Side-chain requirements of a minibinder against a DUF3467 domain-containing protein

The target is a DUF3467 domain-containing protein from Bacteroidales, and the sequence used may be one domain of it. Its site combines strands, which offer backbone groups and mixed polar and nonpolar side chains, with a largely hydrophobic loop.

Target sequence: MTQLTGKAPELDLELDSEIADGIYSNLAIISHSASEFVVDFATILPGLAKPKIRSRIVLTPEHAKRLMLSLQDNIARYEASNGLIGLTPTAAEESTMPLGFCNKGEA

The starting design is a helical minibinder of 82 residues: SEEERMEEQFAASLIAGIRGLFETVREGARGGISEEHREIAEAYANFLRLLREQVEPFAPRARRALKRAINRLIAEIERFLQ

Folding the sequences together gives this model.
Amino acid sequence: MTQLTGKAPELDLELDSEIADGIYSNLAIISHSASEFVVDFATILPGLAKPKIRSRIVLTPEHAKRLMLSLQDNIARYEASNGLIGLTPTAAEESTMPLGFCNKGEA
Amino acid sequence: SEEERMEEQFAASLIAGIRGLFETVREGARGGISEEHREIAEAYANFLRLLREQVEPFAPRARRALKRAINRLIAEIERFLQ
């Protein structure tokens, strides 16, 4: 079959064998500027002296938002099959929370 | 904005991520704290102590906020280890 049929080939994605096994990450560190989001995927394990950044991904603000929405949709499908993922709320700015609501006890 | 703001965001996001990891350890230890749980929690506390040193050169407002967050999480981990 020739490449001259007048129809563009389907885009074919390639996954190099070096990448195919993936990278374990248990920590994502996110920062941004006006023009870019930076997502650092890191690993923190017992026995490591320091956390290790395994991959840095730079996204436009639009692509960062599209990633968030896509992940949210995928998590919703996961939860429909497997039950809710339990999370602890991310810490809020401490200046907005009255200390009288903390039950931590003395450290 | 500037590289300084991104470094501050980076540190804040890292602290929040470690808190999430510690919450997983704490949840896993509801049936009893194992030696493995203690080793993991101590590693998190040790890393937070290193991060506390790394935020020392930050702008005063950011340094103060980050050190407060770090110290609170360390205190929670130390209480868990008692």

All structures and effects described here come from a predictive model, and real binding may differ. The binder's first helix lies along the target strand running from Asn26 to His32, while its second meets the target loop at Ile44, Pro46 and Pro51. Each mutant is made from, and compared with, the working design, meaning the best so far. Edits carry forward only where stated.

1. The first mutant changes Phe10 to Arg in the first helix, where the phenyl ring rests against target Ile29, Asp40 and Ile53. The edit is predicted to boost binding and enters the working design. Arg10 touches target Ile29 and Ser31 and forms a salt bridge with Asp40, while binder Ser13 gains a hydrogen bond to the backbone of target Ala28. Pairing with the carboxylate probably outweighs repulsion from the nearby target Arg56.

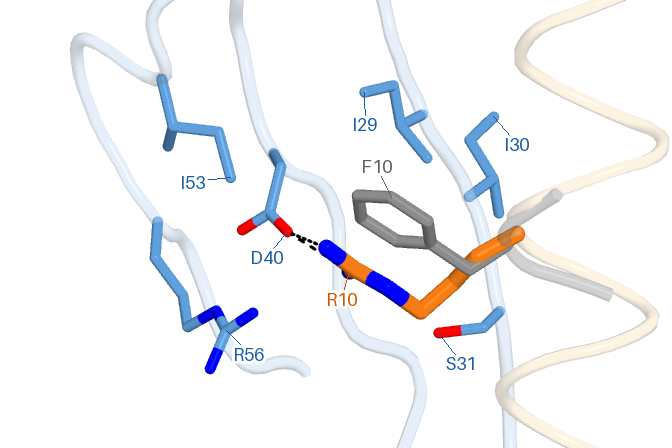
Phe10 to Arg, with the old side chain gray, the new one orange, and target residues including Ile29, Asp40 and Arg56 blue. Here and below, any dashes link polar atoms that lie close in one sampled model; the discussion ignores those that don't recur across predictions.

2. Binder Ser13 touches target Ile29 and hydrogen-bonds to the backbone of Ala28 and Ile30. Changing Ser13 to Leu is predicted to diminish binding greatly. No reliable complex emerges, plausibly because leucine lacks the hydroxyl and crowds the strand.

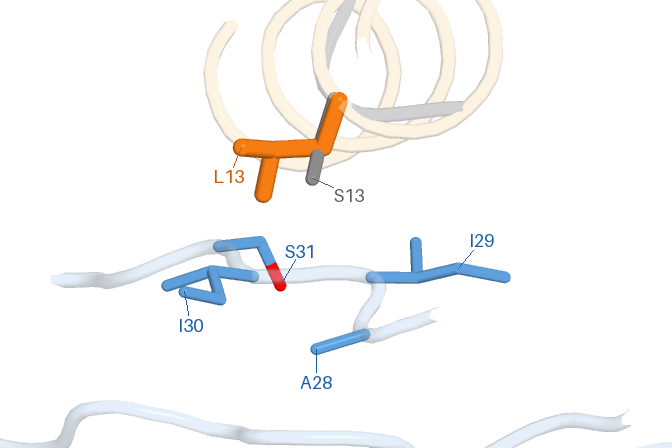
Ser13 to Leu beside target Ala28, Ile29, Ile30 and Ser31.

3. In the second helix, Glu39 to Ser replaces a residue that only grazes target Pro46. Predicted binding is essentially unchanged, and the edit is not kept. Although the binder shifts, serine remains just as marginal to Pro46, suggesting that neither side chain contributes much here.

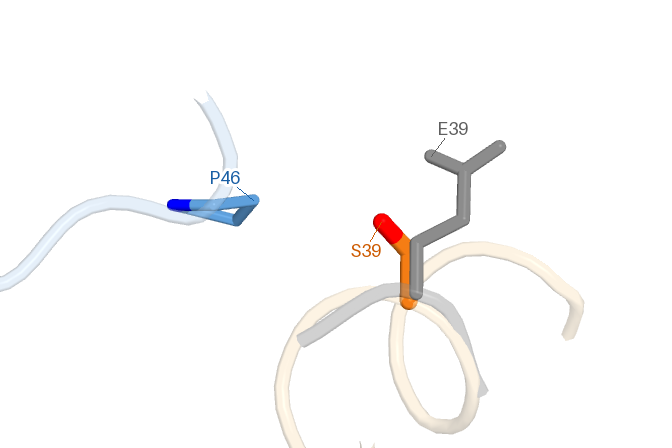
Glu39 to Ser near target Pro46.

4. Ser13 to Val puts a small branched residue in place of the serine bonded to the backbone of target Ala28 and Ile30. This is predicted to diminish binding sharply, and the binder cannot be placed with confidence. Since valine is smaller than leucine, the missing hydroxyl may matter as well as bulk.

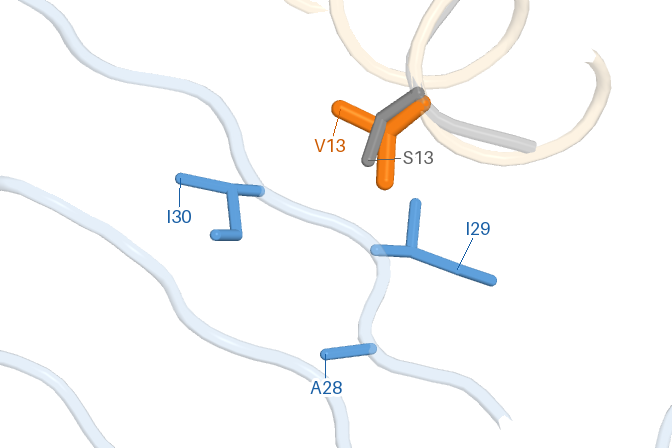
Ser13 to Val with target Ala28, Ile29 and Ile30.

5. This mutant combines Ile40 to Leu with Phe47 to His. The isoleucine contacts target Pro46, and the phenylalanine covers target Ile44 and Leu48 through Pro51. Together the edits are predicted to diminish binding greatly, leaving no dependable arrangement. A polar imidazole may suit this mostly nonpolar loop poorly, but its effect cannot be separated from the leucine's.

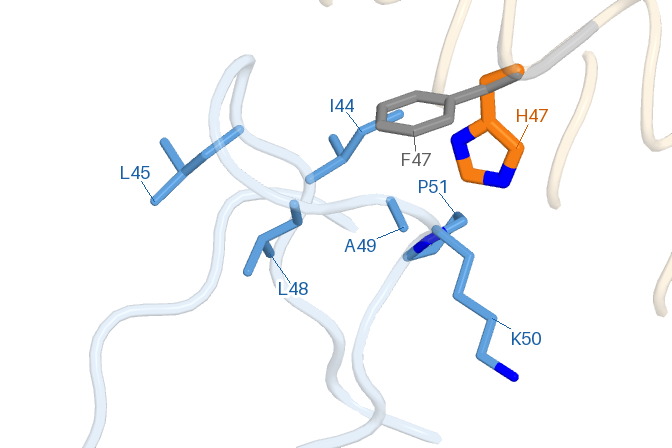
Phe47 to His at the target loop, including Ile44, Leu48 and Pro51.

6. Leu14 to Lys alters a residue lying against target Leu27 and Ile29, while Arg19 to Gly alters one with no consistent target contact. The pair is predicted to diminish binding severely. The model settles on no convincing complex. Burying a charge against hydrophobic residues could be responsible, as could glycine loosening the helix.

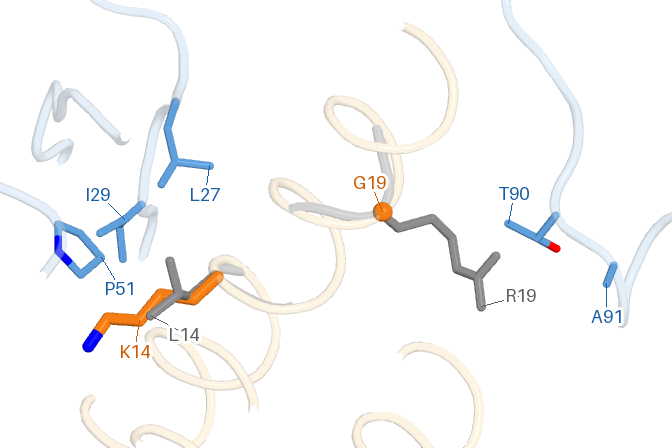
Leu14 to Lys and Arg19 to Gly, with target residues including Leu27 and Ile29.

7. Near the binder's amino terminus, Glu2 to Thr accompanies Met6 to Leu. Glu2 touches target Ser33 and hydrogen-bonds to the Ala34 backbone, and the methionine runs along target Ser31, His32 and Ser33. Binding is predicted to diminish. Thr2 makes no lasting contact and Leu6 reaches only target Ser31 and His32, so the longer original side chains seem better able to hold this end of the site.

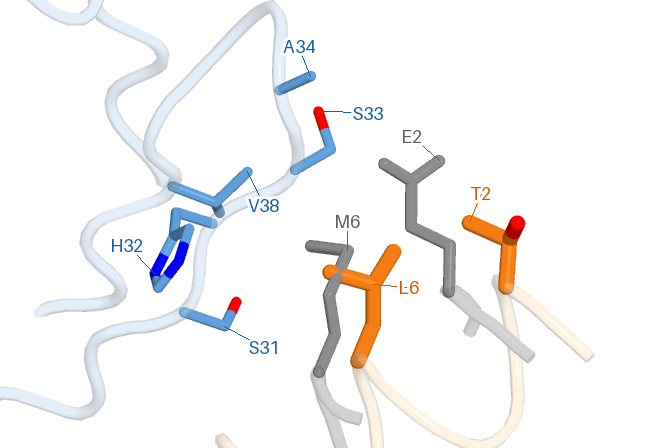
Glu2 to Thr and Met6 to Leu alongside target Ser31 through Ala34.

8. Binder Gln9 contacts target Ser31 and His32, hydrogen-bonding to both the backbone and side chain of the histidine. Changing Gln9 to Glu is predicted to diminish binding. Glu9 retains the hydrogen bonds and the Ser31 contact but no longer packs against His32. Binder Arg5 gains a bond to that histidine's backbone, while binder Phe47 loses target Leu48 and Ala49. A neutral amide may be cheaper to bury here than a carboxylate.

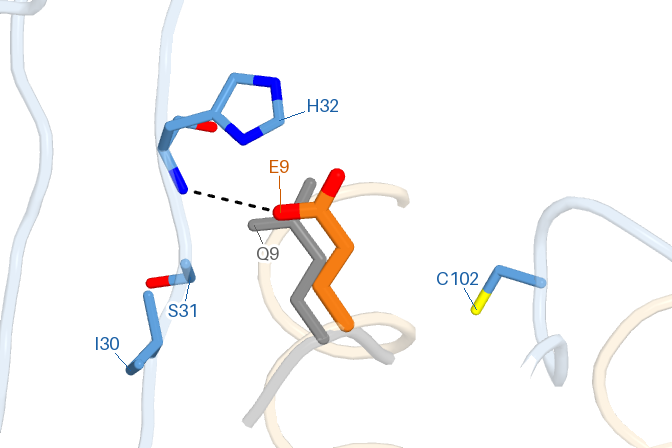
Gln9 to Glu near target Ile30, Ser31 and His32.

9. Leu21 to Thr and Ala43 to Leu involve both contact helices: the original leucine meets target Asn26 and Ile44, and the alanine meets target Pro46. The combination is predicted to diminish binding greatly. With no trustworthy complex to inspect, lost nonpolar contact at binder position 21 and crowding at position 43 both remain possible causes.

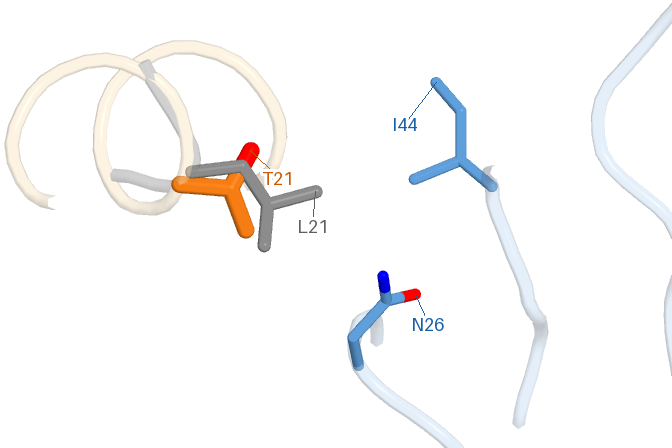
Leu21 to Thr with target Asn26 and Ile44.

10. Ile18 to Trp enlarges a first-helix residue that rests on target Ile44. The edit is predicted to diminish binding steeply, and the binder's placement becomes uncertain. The indole is probably too large for the space isoleucine fills.

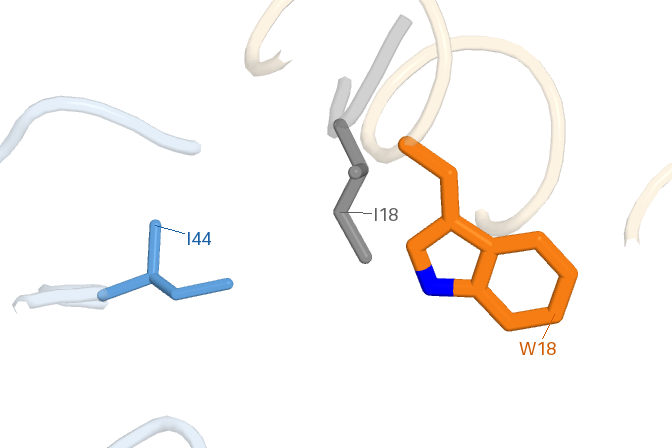
Ile18 to Trp beside target Ile44.

11. Here Arg19 to Asn is paired with Leu21 to Ala. Of the original residues, only the leucine consistently touches the target, at Asn26 and Ile44. These edits are predicted to diminish binding. Neither new residue holds a contact, binder Ala43 leaves target Pro46, and binder Phe47 leaves target Ile44 and Leu48. Leu21 may help seat the binder against the loop, although its edit is not tested alone.

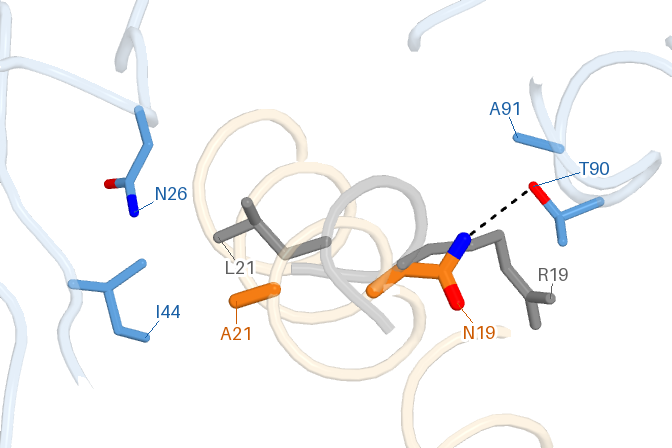
Arg19 to Asn and Leu21 to Ala, with target residues including Asn26 and Ile44.

12. Glu2 to Leu replaces the partner of target Ser33 and Ala34, and Ile18 to Tyr replaces a partner of target Ile44. Binding is predicted to diminish greatly, with no well-defined complex. As with tryptophan, an aromatic ring may fit poorly at binder position 18, though leucine also cannot reproduce the glutamate's hydrogen bond.

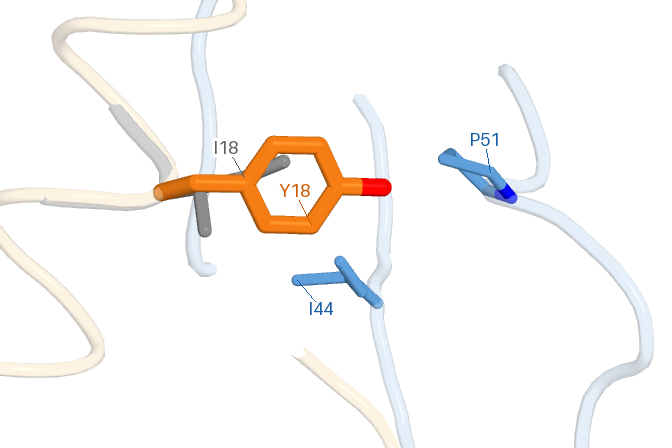
Ile18 to Tyr near target Ile44 and Pro51.

13. Met6 to Ser and Gln9 to His change two residues that lie over target Ser31 and His32, the glutamine also supplying hydrogen bonds. Jointly they are predicted to diminish binding severely. New contacts cannot be assigned reliably. Serine presumably covers less of the strand, and histidine may not match the amide's bonding geometry.

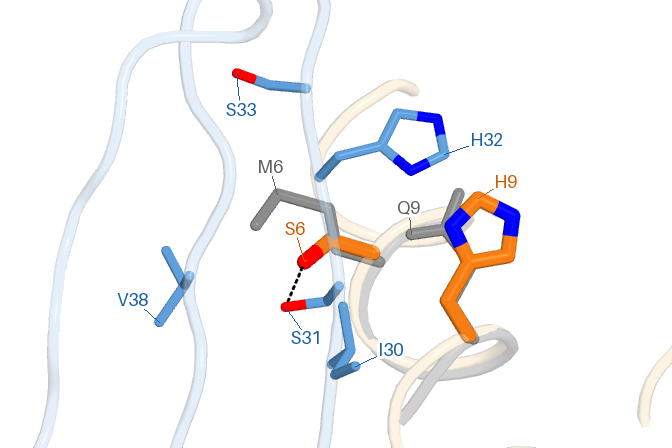
Met6 to Ser and Gln9 to His with target Ser31, His32 and Ser33.

14. Ser13 to Val returns, now with Tyr44 to Phe. The serine bonds to the target strand's backbone, and binder Tyr44 leans on target Ile44. The pair is predicted to diminish binding greatly and yields no credible complex. Valine alone has a similarly large effect, so little can be inferred about the tyrosine's hydroxyl.

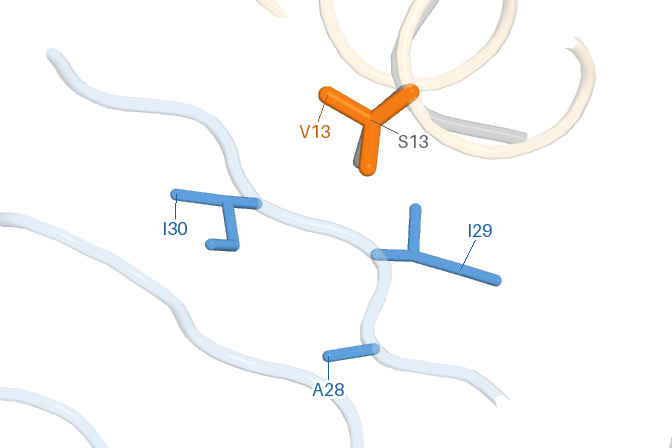
Ser13 to Val alongside target Ala28 through Ile30.

15. Ile40 to Trp enlarges the residue facing target Pro46, while Phe47 to Ala trims the one covering target Ile44 and Leu48 through Pro51. This exchange is predicted to boost binding, and both edits join the working design. The binder shifts, with Trp40 against target Leu45 and Pro46 and Ala47 touching only target Pro51. Binder Glu39 now meets target Pro46 as binder Ala43 leaves it, and binder Leu50 reaches target Lys50. Redistributing bulk may seat the helix better on the loop, but neither edit can be credited alone.

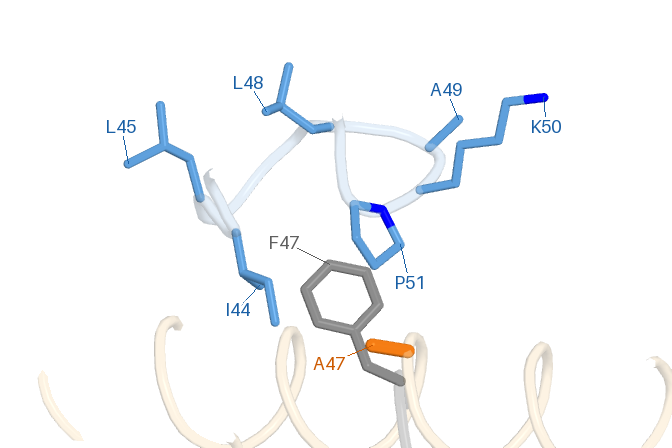
Phe47 to Ala at the target loop, including Ile44, Leu45, Lys50 and Pro51.

16. Gln9 to Ser shortens the hydrogen-bond partner of target His32, and Glu39 to Phe replaces a residue now touching target Pro46. The two edits are predicted to diminish binding sharply, leaving the complex unresolved. Serine may fall short of the histidine, or the phenyl ring may crowd the loop.

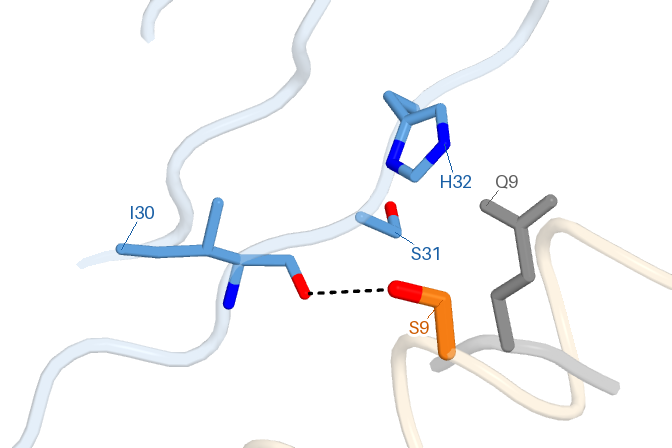
Gln9 to Ser beside target Ile30, Ser31 and His32.

17. Arg10 to Ile is combined with Ser13 to Trp. The arginine pairs with target Asp40, and the serine bonds to the backbone of target Ile30. Binding is predicted to diminish greatly, and no secure placement is found. Isoleucine cannot form the salt bridge, and tryptophan probably obstructs the helix's close approach to the strand.

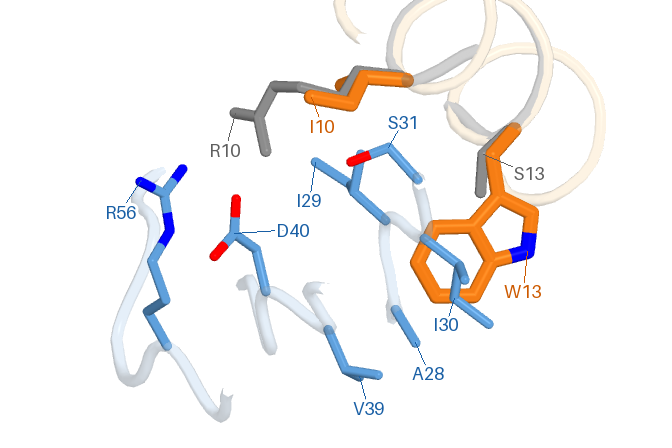
Arg10 to Ile and Ser13 to Trp, with target residues including Ile29, Ile30 and Asp40.

18. Glu23 to Leu and Glu27 to Phe replace two acidic residues late in the first helix, neither in regular contact with the target. They are predicted to boost binding, and both pass into the working design. Leu23 still has no stable partner, whereas Phe27 lies against target Thr88 and Pro89. Aromatic rings often pack well on proline, so this added patch is a likely explanation.

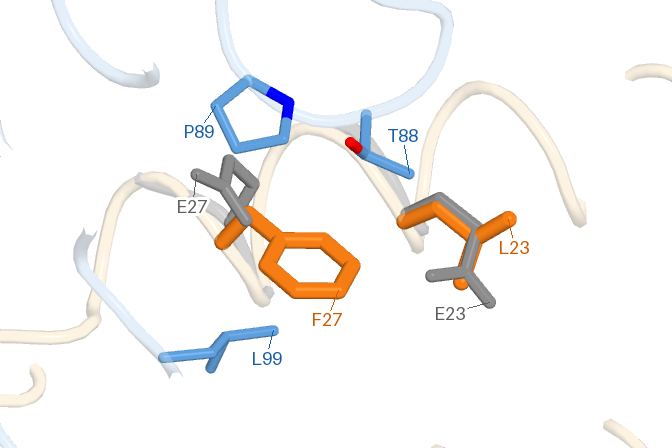
Glu23 to Leu and Glu27 to Phe with target Thr88, Pro89 and Leu99.

19. Phe27 to Glu removes the ring lying on target Thr88 and Pro89 while retaining binder Leu23. The reversal is predicted to diminish binding, so phenylalanine stays. Glutamate makes no persistent contact and the binder shifts. This isolates a contribution from Phe27, probably through packing, while that of Leu23 remains unsettled.

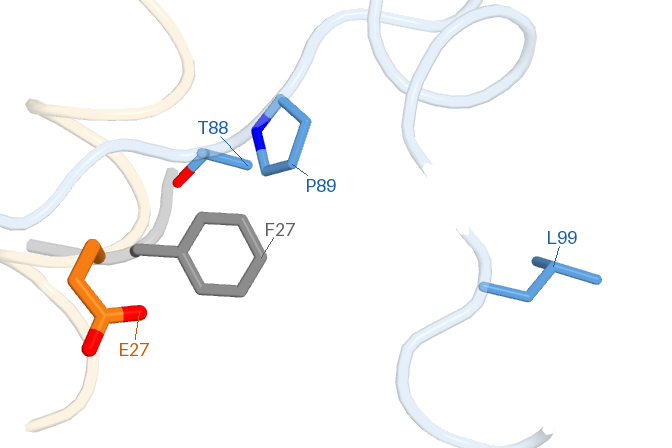
Phe27 to Glu near target Thr88, Pro89 and Leu99.

The best design overall is mutant 18. It carries Phe10 to Arg, Glu23 to Leu, Glu27 to Phe, Ile40 to Trp and Phe47 to Ala, which together are predicted to boost binding greatly over the start, with a confidently modelled interface.

Final sequence: SEEERMEEQRAASLIAGIRGLFLTVRFGARGGISEEHREWAEAYANALRLLREQVEPFAPRARRALKRAINRLIAEIERFLQ

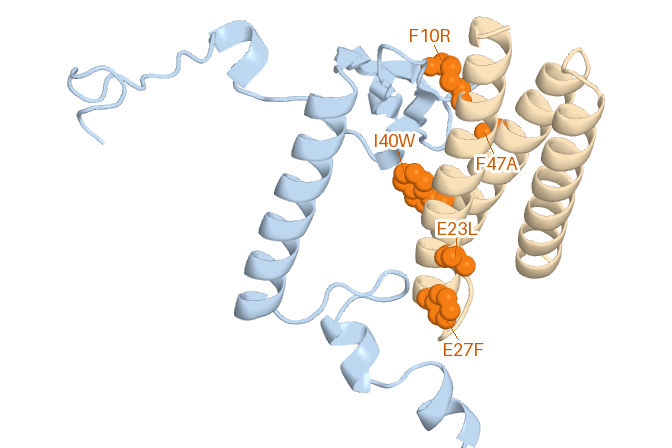
The final complex, with the target pale blue, the binder pale orange and side chains that differ from the start as orange spheres.

Along the target's strands, the predictions favor well-matched polar residues on the binder's first helix: a small hydroxyl at position 13 for the Ile30 backbone, a neutral glutamine at 9 for His32, and arginine at 10 for Asp40. Long side chains such as binder Glu2 and Met6 extend this surface toward target Ser33 and Ala34. Aliphatic residues at binder positions 14, 18 and 21 cover target Leu27, Ile29, Ile44 and Asn26.

At the target's loops, the predictions favor phenylalanine at binder position 27 for Thr88 and Pro89, and tryptophan at 40 together with alanine at 47 for the stretch from Leu45 to Pro51. They argue most directly against larger nonpolar residues at binder position 13, bulky aromatics at 18, and glutamate at 9 or 27. Charge at 14 and shorter side chains at 2, 6 or 21 also appear unfavorable, although that evidence comes only from paired edits.